The binder covers an exposed β-strand of a bacterial DUF4174 domain-containing protein, together with a hydrophobic patch beside that strand and a neighboring helical surface. The binder itself is a 64-residue minibinder. All structures and binding outcomes described here are computed predictions, and none comes from an experiment.

Target sequence: MNLIKHENIFSGILLLSFMAIMIPKELQGIELNQYLWKNRIILTFADDEDHPDLIKLKVEMKENNCEILNRDLLHFHFSNDGKTGNETTTNDQSFRILLIGKDGGIKYESNRSVSLIQLFELIDSMPMRQDEMQHDRC

Starting binder: DEELVVPVRDANGNPVARIYRNDEGVITAEIKVDSPLELSREEILELIELALEVLDEYDLEEEQ

Computed backbone of the complex, before any changes:
Amino acid sequence: MNLIKHENIFSGILLLSFMAIMIPKELQGIELNQYLWKNRIILTFADDEDHPDLIKLKVEMKENNCEILNRDLLHFHFSNDGKTGNETTTNDQSFRILLIGKDGGIKYESNRSVSLIQLFELIDSMPMRQDEMQHDRC
Amino acid sequence: DEELVVPVRDANGNPVARIYRNDEGVITAEIKVDSPLELSREEILELIELALEVLDEYDLEEEQ
Repeated sequence: MNLIKHENIFSGILLLSFMAIMIPKELQGIELNQYLWKNRIILTFADDEDHPDLIKLKVEMKENNCEILNRDLLHFHFSNDGKTGNETTTNDQSFRILLIGKDGGIKYESNRSVSLIQLFELIDSMPMRQDEMQHDRC
Repeated sequence: DEELVVPVRDANGNPVARIYRNDEGVITAEIKVDSPLELSREEILELIELALEVLDEYDLEEEQ
């Protein structure tokens, strides 16, 4: 008598129906918030590294260094990698800026440049920033 | 002044980012992507996470 039949029966019953543990989207965002909880981030997007609105922002940041540091600001700029440089857009459609708060939320978004002072005013209206202002160095 | 310049390259050695402290002490990341003006919210968040992971590794090297 073939023992192989009995092994096939035992092997064929291992249907493990594990309930998939669904991780809520809020928990998935916790790791990103860990990385951001120390800093706010100005994000800028343009195909051209020499975009006039980017250059203007960089000059403003250079002129307001202490105020940038007081608000724990980082600057991330995204530019084209050169693989698809087929078309140039107009200035109205060629720049994008976001502000990410320490909680990982988008606090400001525009396709147009914004003054750094306007971003400071927005940040200063936030409850967490109001606590921080007791320790400003400038 | 590029005192803290960290180049980032992909697996083929192509440059994809630079993370540095600018002249005024502000940490800056310059990231090269395909079609930066067409990035979705999800893509933006993934790129931020990657850049922050590189920055954390760089900071750990500085702390020794």

In the starting model, the binder's third strand pairs with the target through backbone hydrogen bonds to target His75, His77, Ser79 and Asp81. The binder's helix lays nonpolar side chains against target Leu43, Phe45, Phe76 and Phe78. Binder Glu30 and Lys32 form salt bridges with target Lys58 and Glu49, respectively. Each variant is built on and compared with the template, the best design so far, which at first is the starting binder.

## Variant 1: L55I

L55I is predicted to strengthen binding. In the binder's helix, Leu55 only grazes target Leu74, whereas Ile55 rests against target Phe76. The binder also shifts, and its Lys32 gains a hydrogen bond to target Ser79. Isoleucine is the same size as leucine but branches closer to the backbone, so the benefit may come from a shape better matched to the aromatic ring. L55I enters the template.

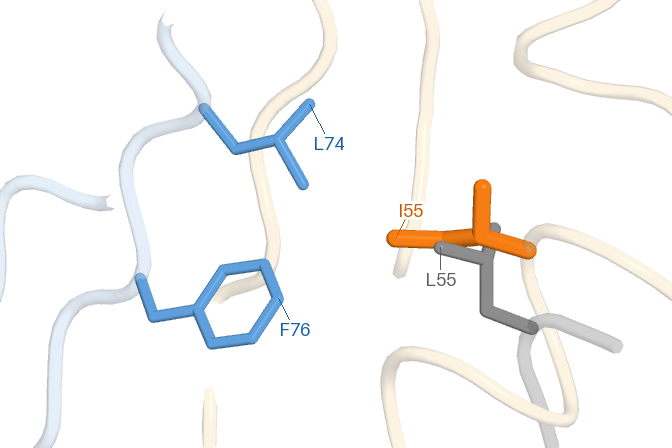
L55I beside target Leu74 and Phe76, with the old side chain in gray, the new one in orange and target residues in blue. Each close-up shows one of several predicted models, with close polar atoms joined by dashes; the text follows the consensus of the predictions, so the two can differ.

## Variant 2: A51V

With A51V, the modelled interaction gets stronger. Binder position 51 lies a helical turn from Ile55 and contacts target Phe76 as either alanine or valine. The larger valine probably fills the space next to the ring more completely. As the pose adjusts, binder Ile31 also reaches Phe76, while binder Val33 loses its backbone hydrogen bond with target Asp81. The template becomes L55I+A51V.

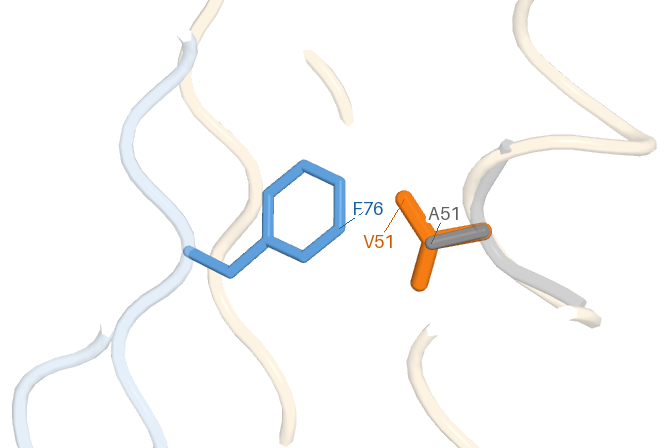
A51V next to target Phe76, with the old binder superimposed on the new pose.

## Variant 3: D59R

D59R ranks about level with the template. Asp59, in the loop after the binder's helix, has no consistent partner, while Arg59 hydrogen-bonds to target Asn39. The pose moves, however, and binder Glu61 loses its own hydrogen bond to Asn39, so the new contact may simply replace the old. The backbone bond between binder Val33 and target Asp81 also returns, without a net benefit. The template keeps Asp59.

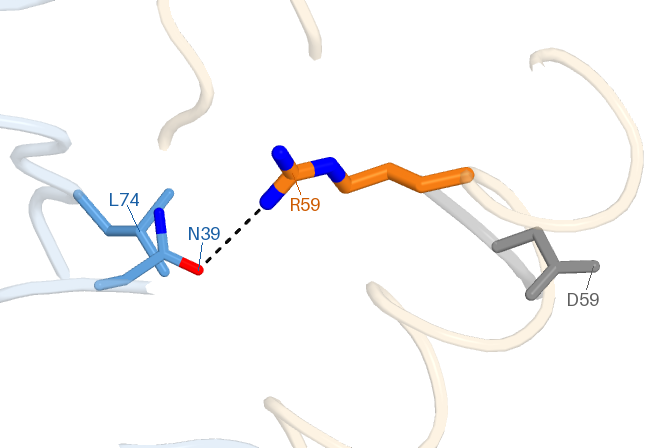
D59R shown with target Asn39 and Leu74.

## Variant 4: R41E

Predicted binding is essentially unchanged by R41E. Both arginine and glutamate at this position in the binder's helix lean on target Ile106, which suggests that the contact uses the side chain's nonpolar stem and depends little on charge. In the shifted pose, binder Val33 regains its backbone bond with target Asp81, and binder Asp34 hydrogen-bonds to target Thr84. These additions do not lift the ranking, and the substitution is dropped.

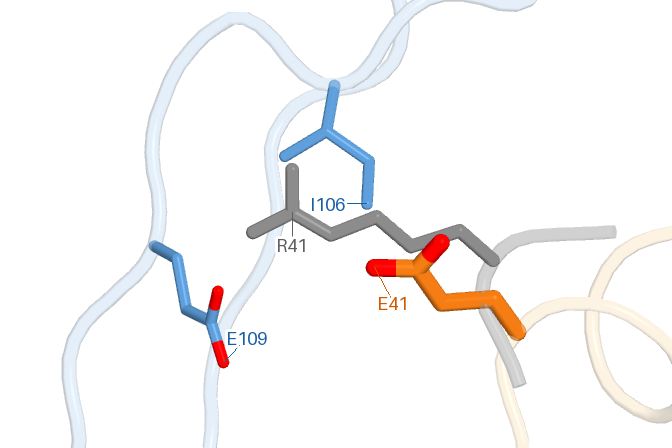
R41E with target Ile106 and Glu109.

## Variant 5: E63A

E63A performs much like the template in silico. Glu63 sits in the binder's C-terminal tail and makes no lasting contact with the target in this template, and neither does alanine. Removing a charge that has no partner appears to cost nothing and gain nothing. Glu63 stays.

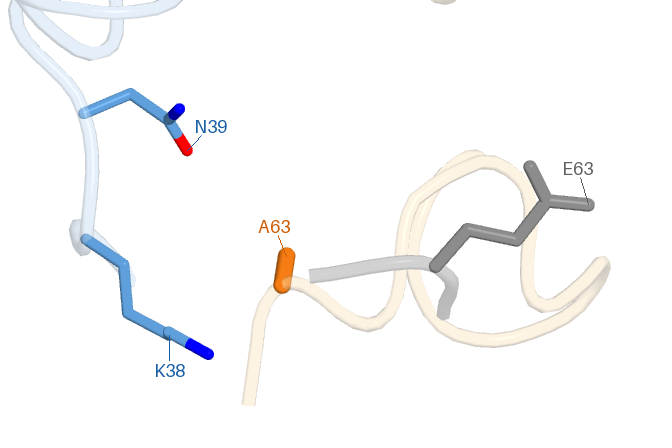
E63A with target Lys38 and Asn39, the old binder overlaid on the new pose.

## Variant 6: E61Y

The ranking holds steady with E61Y. In the binder's tail, Glu61 hydrogen-bonds to target Asn39. Tyr61 preserves a bond to that residue and, with some movement of the binder, also lies against target Lys38 and Asn39. An aromatic ring may have little to gain from covering such polar loop residues. The template is unchanged.

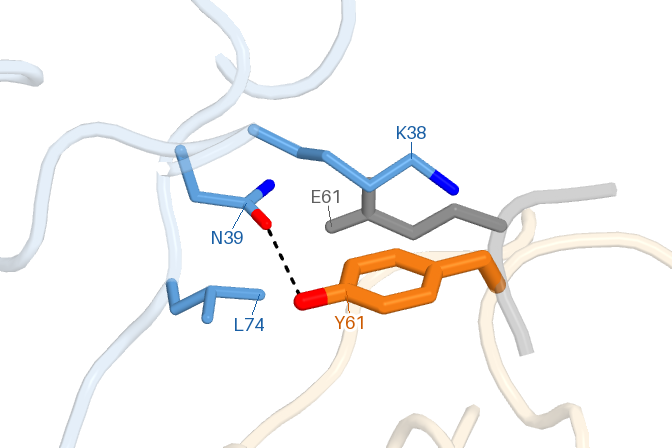
E61Y alongside target Lys38, Asn39 and Leu74.

## Variant 7: E61D

E61D is predicted neither to strengthen nor to weaken binding. Aspartate keeps the negative charge but is shorter by a methylene group. The pose shifts, the hydrogen bond to target Asn39 disappears, and Asp61 merely brushes target Lys38. Since enlarging and reducing this contact give similar outcomes, binder position 61 probably contributes little. Glu61 is retained.

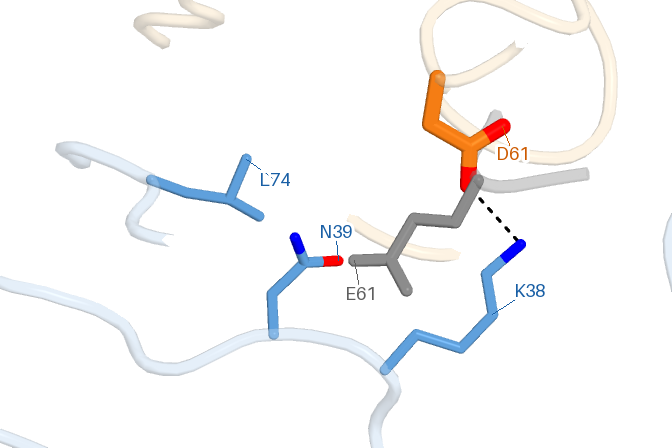
E61D shown against target Lys38, Asn39 and Leu74.

## Variant 8: E53I

E53I leaves the modelled interaction about as strong as before. Glu53, in the binder's helix, does not steadily engage the target, whereas isoleucine finds a hydrophobic partner in target Leu32. The binder repositions, and its Leu37 loses contact with target Gln93. The gain and loss may cancel, or both may be minor. The substitution is not carried forward.

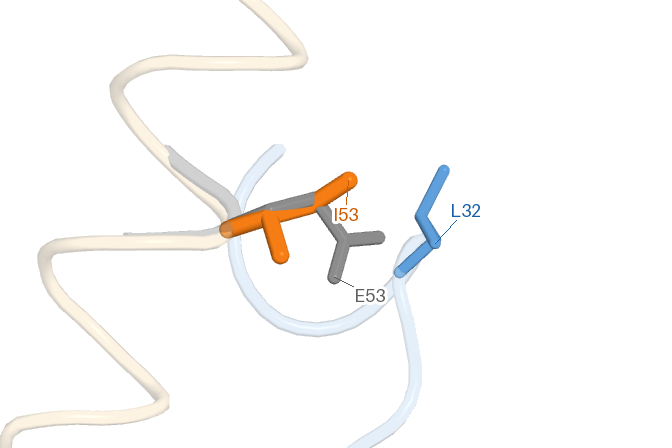
E53I near target Leu32, with the old binder aligned to the new pose.

## Variant 9: L37N

L37N outperforms the template in silico. Leu37, in the loop joining the binder's third strand to its helix, sits against target Phe45, Ala46, Gln93, Ser94 and Phe95. Asparagine exchanges that packing for a hydrogen bond to Ser94. The pose changes as well: binder Val33 recovers its backbone bond with target Asp81, binder Glu63 forms a salt bridge with target Arg137, and binder Ile27 loses its backbone bond with target His75.

A smaller, polar side chain may suit this partly polar site or let the loop settle more comfortably, though the local effect cannot be separated from the wider rearrangement. The template becomes L55I+A51V+L37N.

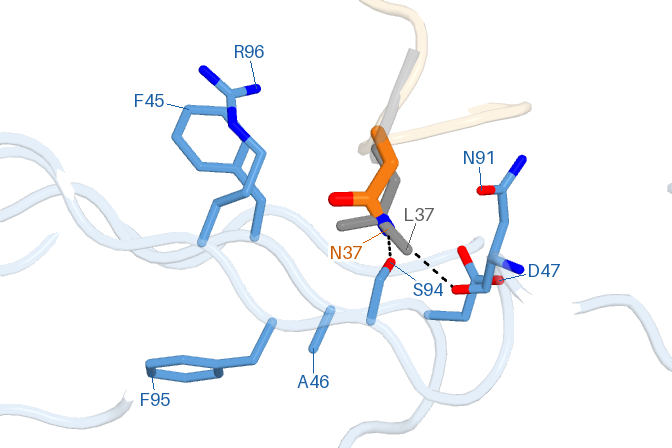
L37N among target Phe45, Ala46, Asp47, Asn91, Ser94, Phe95 and Arg96.

## Variant 10: A29F

A29F ranks far worse than the template. Ala29 lies in the middle of the binder's pairing strand, with its backbone bonded to target His75 and His77 and its methyl group against target Phe76. Phenylalanine keeps these contacts and adds target Leu74, but the binder is displaced. Binder Lys32 loses its hydrogen bond to target Ser79, and binder Asp34 and Ile48 come away from target Thr84 and Trp37, respectively.

New contacts with target Leu16, Leu32 and Ile106 do not compensate. The likely explanation is that the ring is too bulky for the closely packed center of the interface. Ala29 remains in the template.

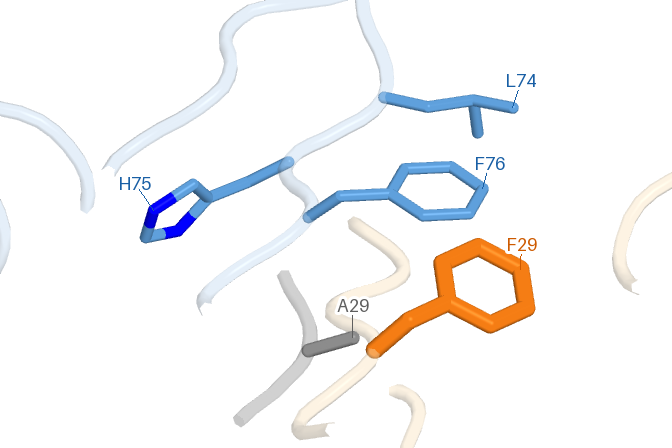
A29F beside target Leu74, His75 and Phe76.

## Variant 11: E49W

E49W makes no clear difference to predicted binding. From the binder's helix, Glu49 only skims target Trp37. Tryptophan offers a large nonpolar surface, yet it has just glancing contact with target Asn33, Leu36 and Trp37. The ring apparently finds no pocket in which to bury itself, and the substitution is set aside.

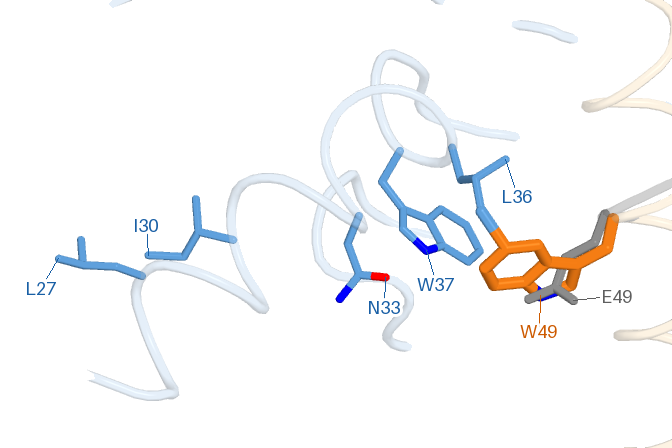
E49W with target Leu27, Ile30, Asn33, Leu36 and Trp37.

## Variant 12: E38H

In silico, E38H is on a par with the template. Binder loop residue Glu38 has no regular target contact, and histidine scarcely reaches target Asp92. Elsewhere, binder Asp34 gains a hydrogen bond to target Asn86, while binder Glu63 loses its salt bridge with target Arg137. Removing a negative charge near an aspartate could help in principle, but the approach is probably too loose to matter. Glu38 is kept.

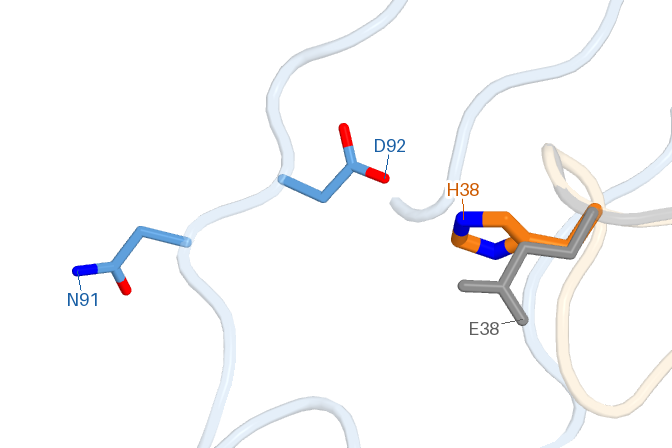
E38H shown with target Asn91 and Asp92.

## Variant 13: N37T

N37T ranks about the same as the template. Threonine in this binder loop lacks asparagine's hydrogen bond to target Ser94 and makes only faint contact with target Phe45 and Ser94. The salt bridge from binder Glu63 to target Arg137 also goes. Neither interaction therefore seems to explain the earlier gain from L37N. Replacing leucine with a smaller, polar residue is an explanation that fits both variants. Asn37 stays in place.

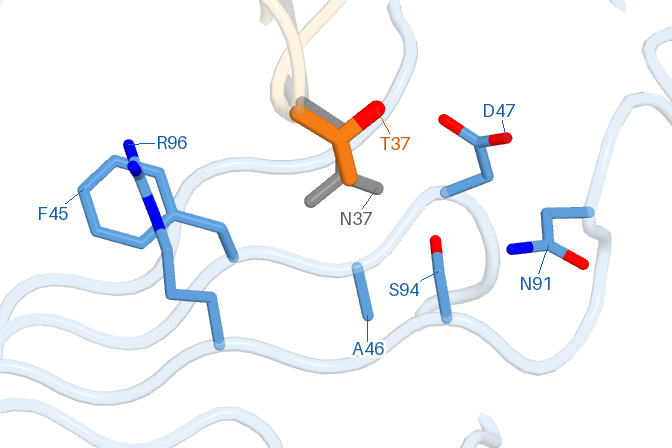
N37T amid target Phe45, Ala46, Asp47, Asn91, Ser94 and Arg96.

## Variant 14: A11R

The modelled interaction is little affected by A11R. Position 11 belongs to a loop early in the binder, where neither alanine nor the long, charged arginine holds a contact with the target. Binder Glu63 again loses its salt bridge with target Arg137, for reasons the contacts do not reveal. The template retains Ala11.

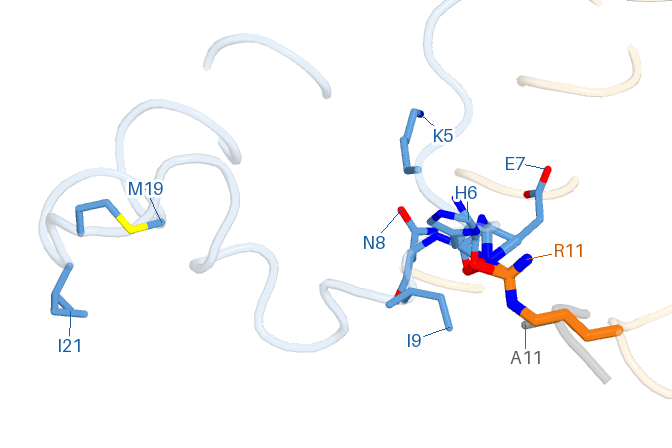
A11R with target Lys5 through Ile9, Met19 and Ile21.

## Variant 15: E63D

E63D roughly matches the template in predicted binding. In the current template, Glu63 in the binder's tail pairs with target Arg137. Aspartate has the same charge but less reach, and it forms no persistent contact. This direct change supports the inference that the salt bridge is dispensable, as ion pairs on flexible, exposed tails often are. The substitution is not adopted.

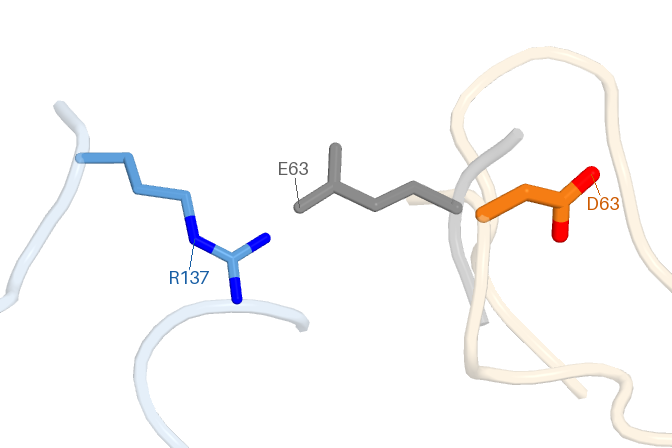
E63D and target Arg137.

## Variant 16: N22E

N22E is predicted to weaken binding. Asn22, on the binder's second strand, hydrogen-bonds to Asn65 in a target helix, while glutamate has no stable partner. As the pose shifts, binder Glu24 and Val26 stop resting against Asn65, and Val26 exchanges target Leu69 for target Met61. New hydrogen bonds, from binder Tyr20 to target Lys58 and from the Glu24 backbone to Asn65, do not make up the difference.

A short, neutral amide can both donate and accept hydrogen bonds, and it may seat this edge of the binder in a way that a longer carboxylate cannot. Asn22 is retained.

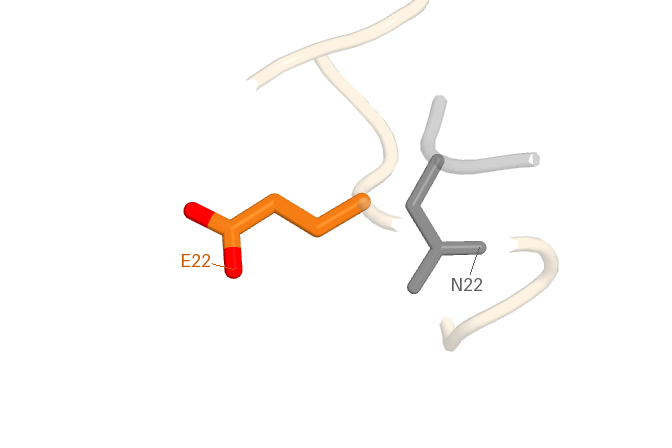
N22E with the old binder superimposed on the new pose and no target residue near enough to be drawn.

## Variant 17: E49L

E49L brings no appreciable change in rank. Where Glu49 in the binder's helix hardly meets target Trp37, leucine settles against target Leu32. Binder Leu52 and Asp56 gain contact with target Tyr35, but binder Ile48 and Leu52 leave target Trp37, and binder Glu63 parts from target Arg137. Packing seems to be redistributed without improving. As with tryptophan, a more hydrophobic residue here offers no predicted advantage, so Glu49 stays.

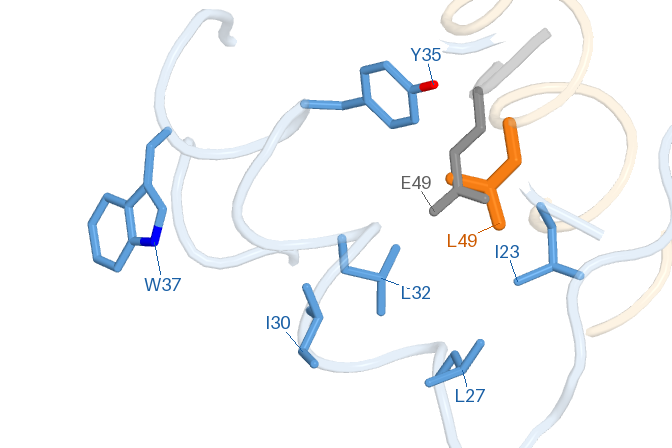
E49L among target Ile23, Leu27, Ile30, Leu32, Tyr35 and Trp37.

## The resulting design

The best design overall is L55I+A51V+L37N. It ranks far better than the starting binder, and its interface is predicted with confidence.

Final sequence: DEELVVPVRDANGNPVARIYRNDEGVITAEIKVDSPNELSREEILELIELVLEVIDEYDLEEEQ

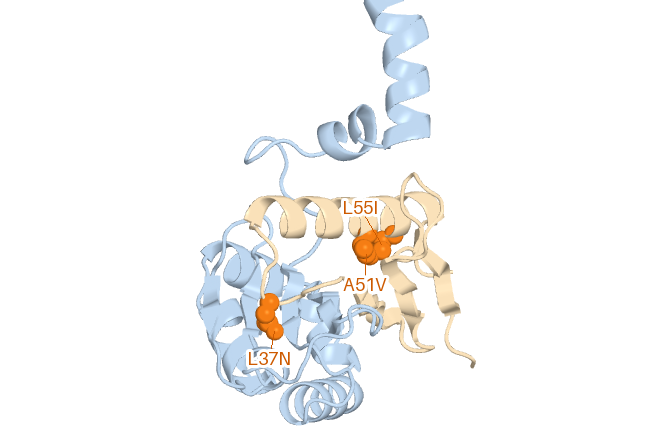
The whole final complex, with the target in pale blue, the binder in pale orange and the side chains changed by L55I+A51V+L37N as orange spheres.

## What the target wants from a binder

The predictions favor a binder that pairs a strand with the target's exposed strand and covers the adjacent aromatic residues. Binder Ala29, Ile31 and Val33 supply the backbone pairing, while Ile44, Leu47, Ile48 and Leu52 cover the patch around target Phe45, Phe76 and Phe78. Fit around Phe76 appears especially important: the β-branched, nonpolar Val51 and Ile55 are favored on the binder's helix, whereas strand position 29 does far better with a small alanine than with phenylalanine.

At the margins, the models favor a compact polar residue at binder position 37, either asparagine or threonine, and a neutral asparagine at position 22 facing target Asn65. The salt bridges from binder Glu30 and Lys32 to target Lys58 and Glu49 are present in both the starting and final models, although no variant tests them.

The changes to avoid, according to these predictions, are a bulky ring at binder position 29 and a glutamate at position 22. The substitutions tried at binder positions 11, 38, 41, 49, 53, 59, 61 and 63 make little difference, even when they add a contact. Predicted binding responds more to how well the binder sits over the central strand than to extra contacts around its rim.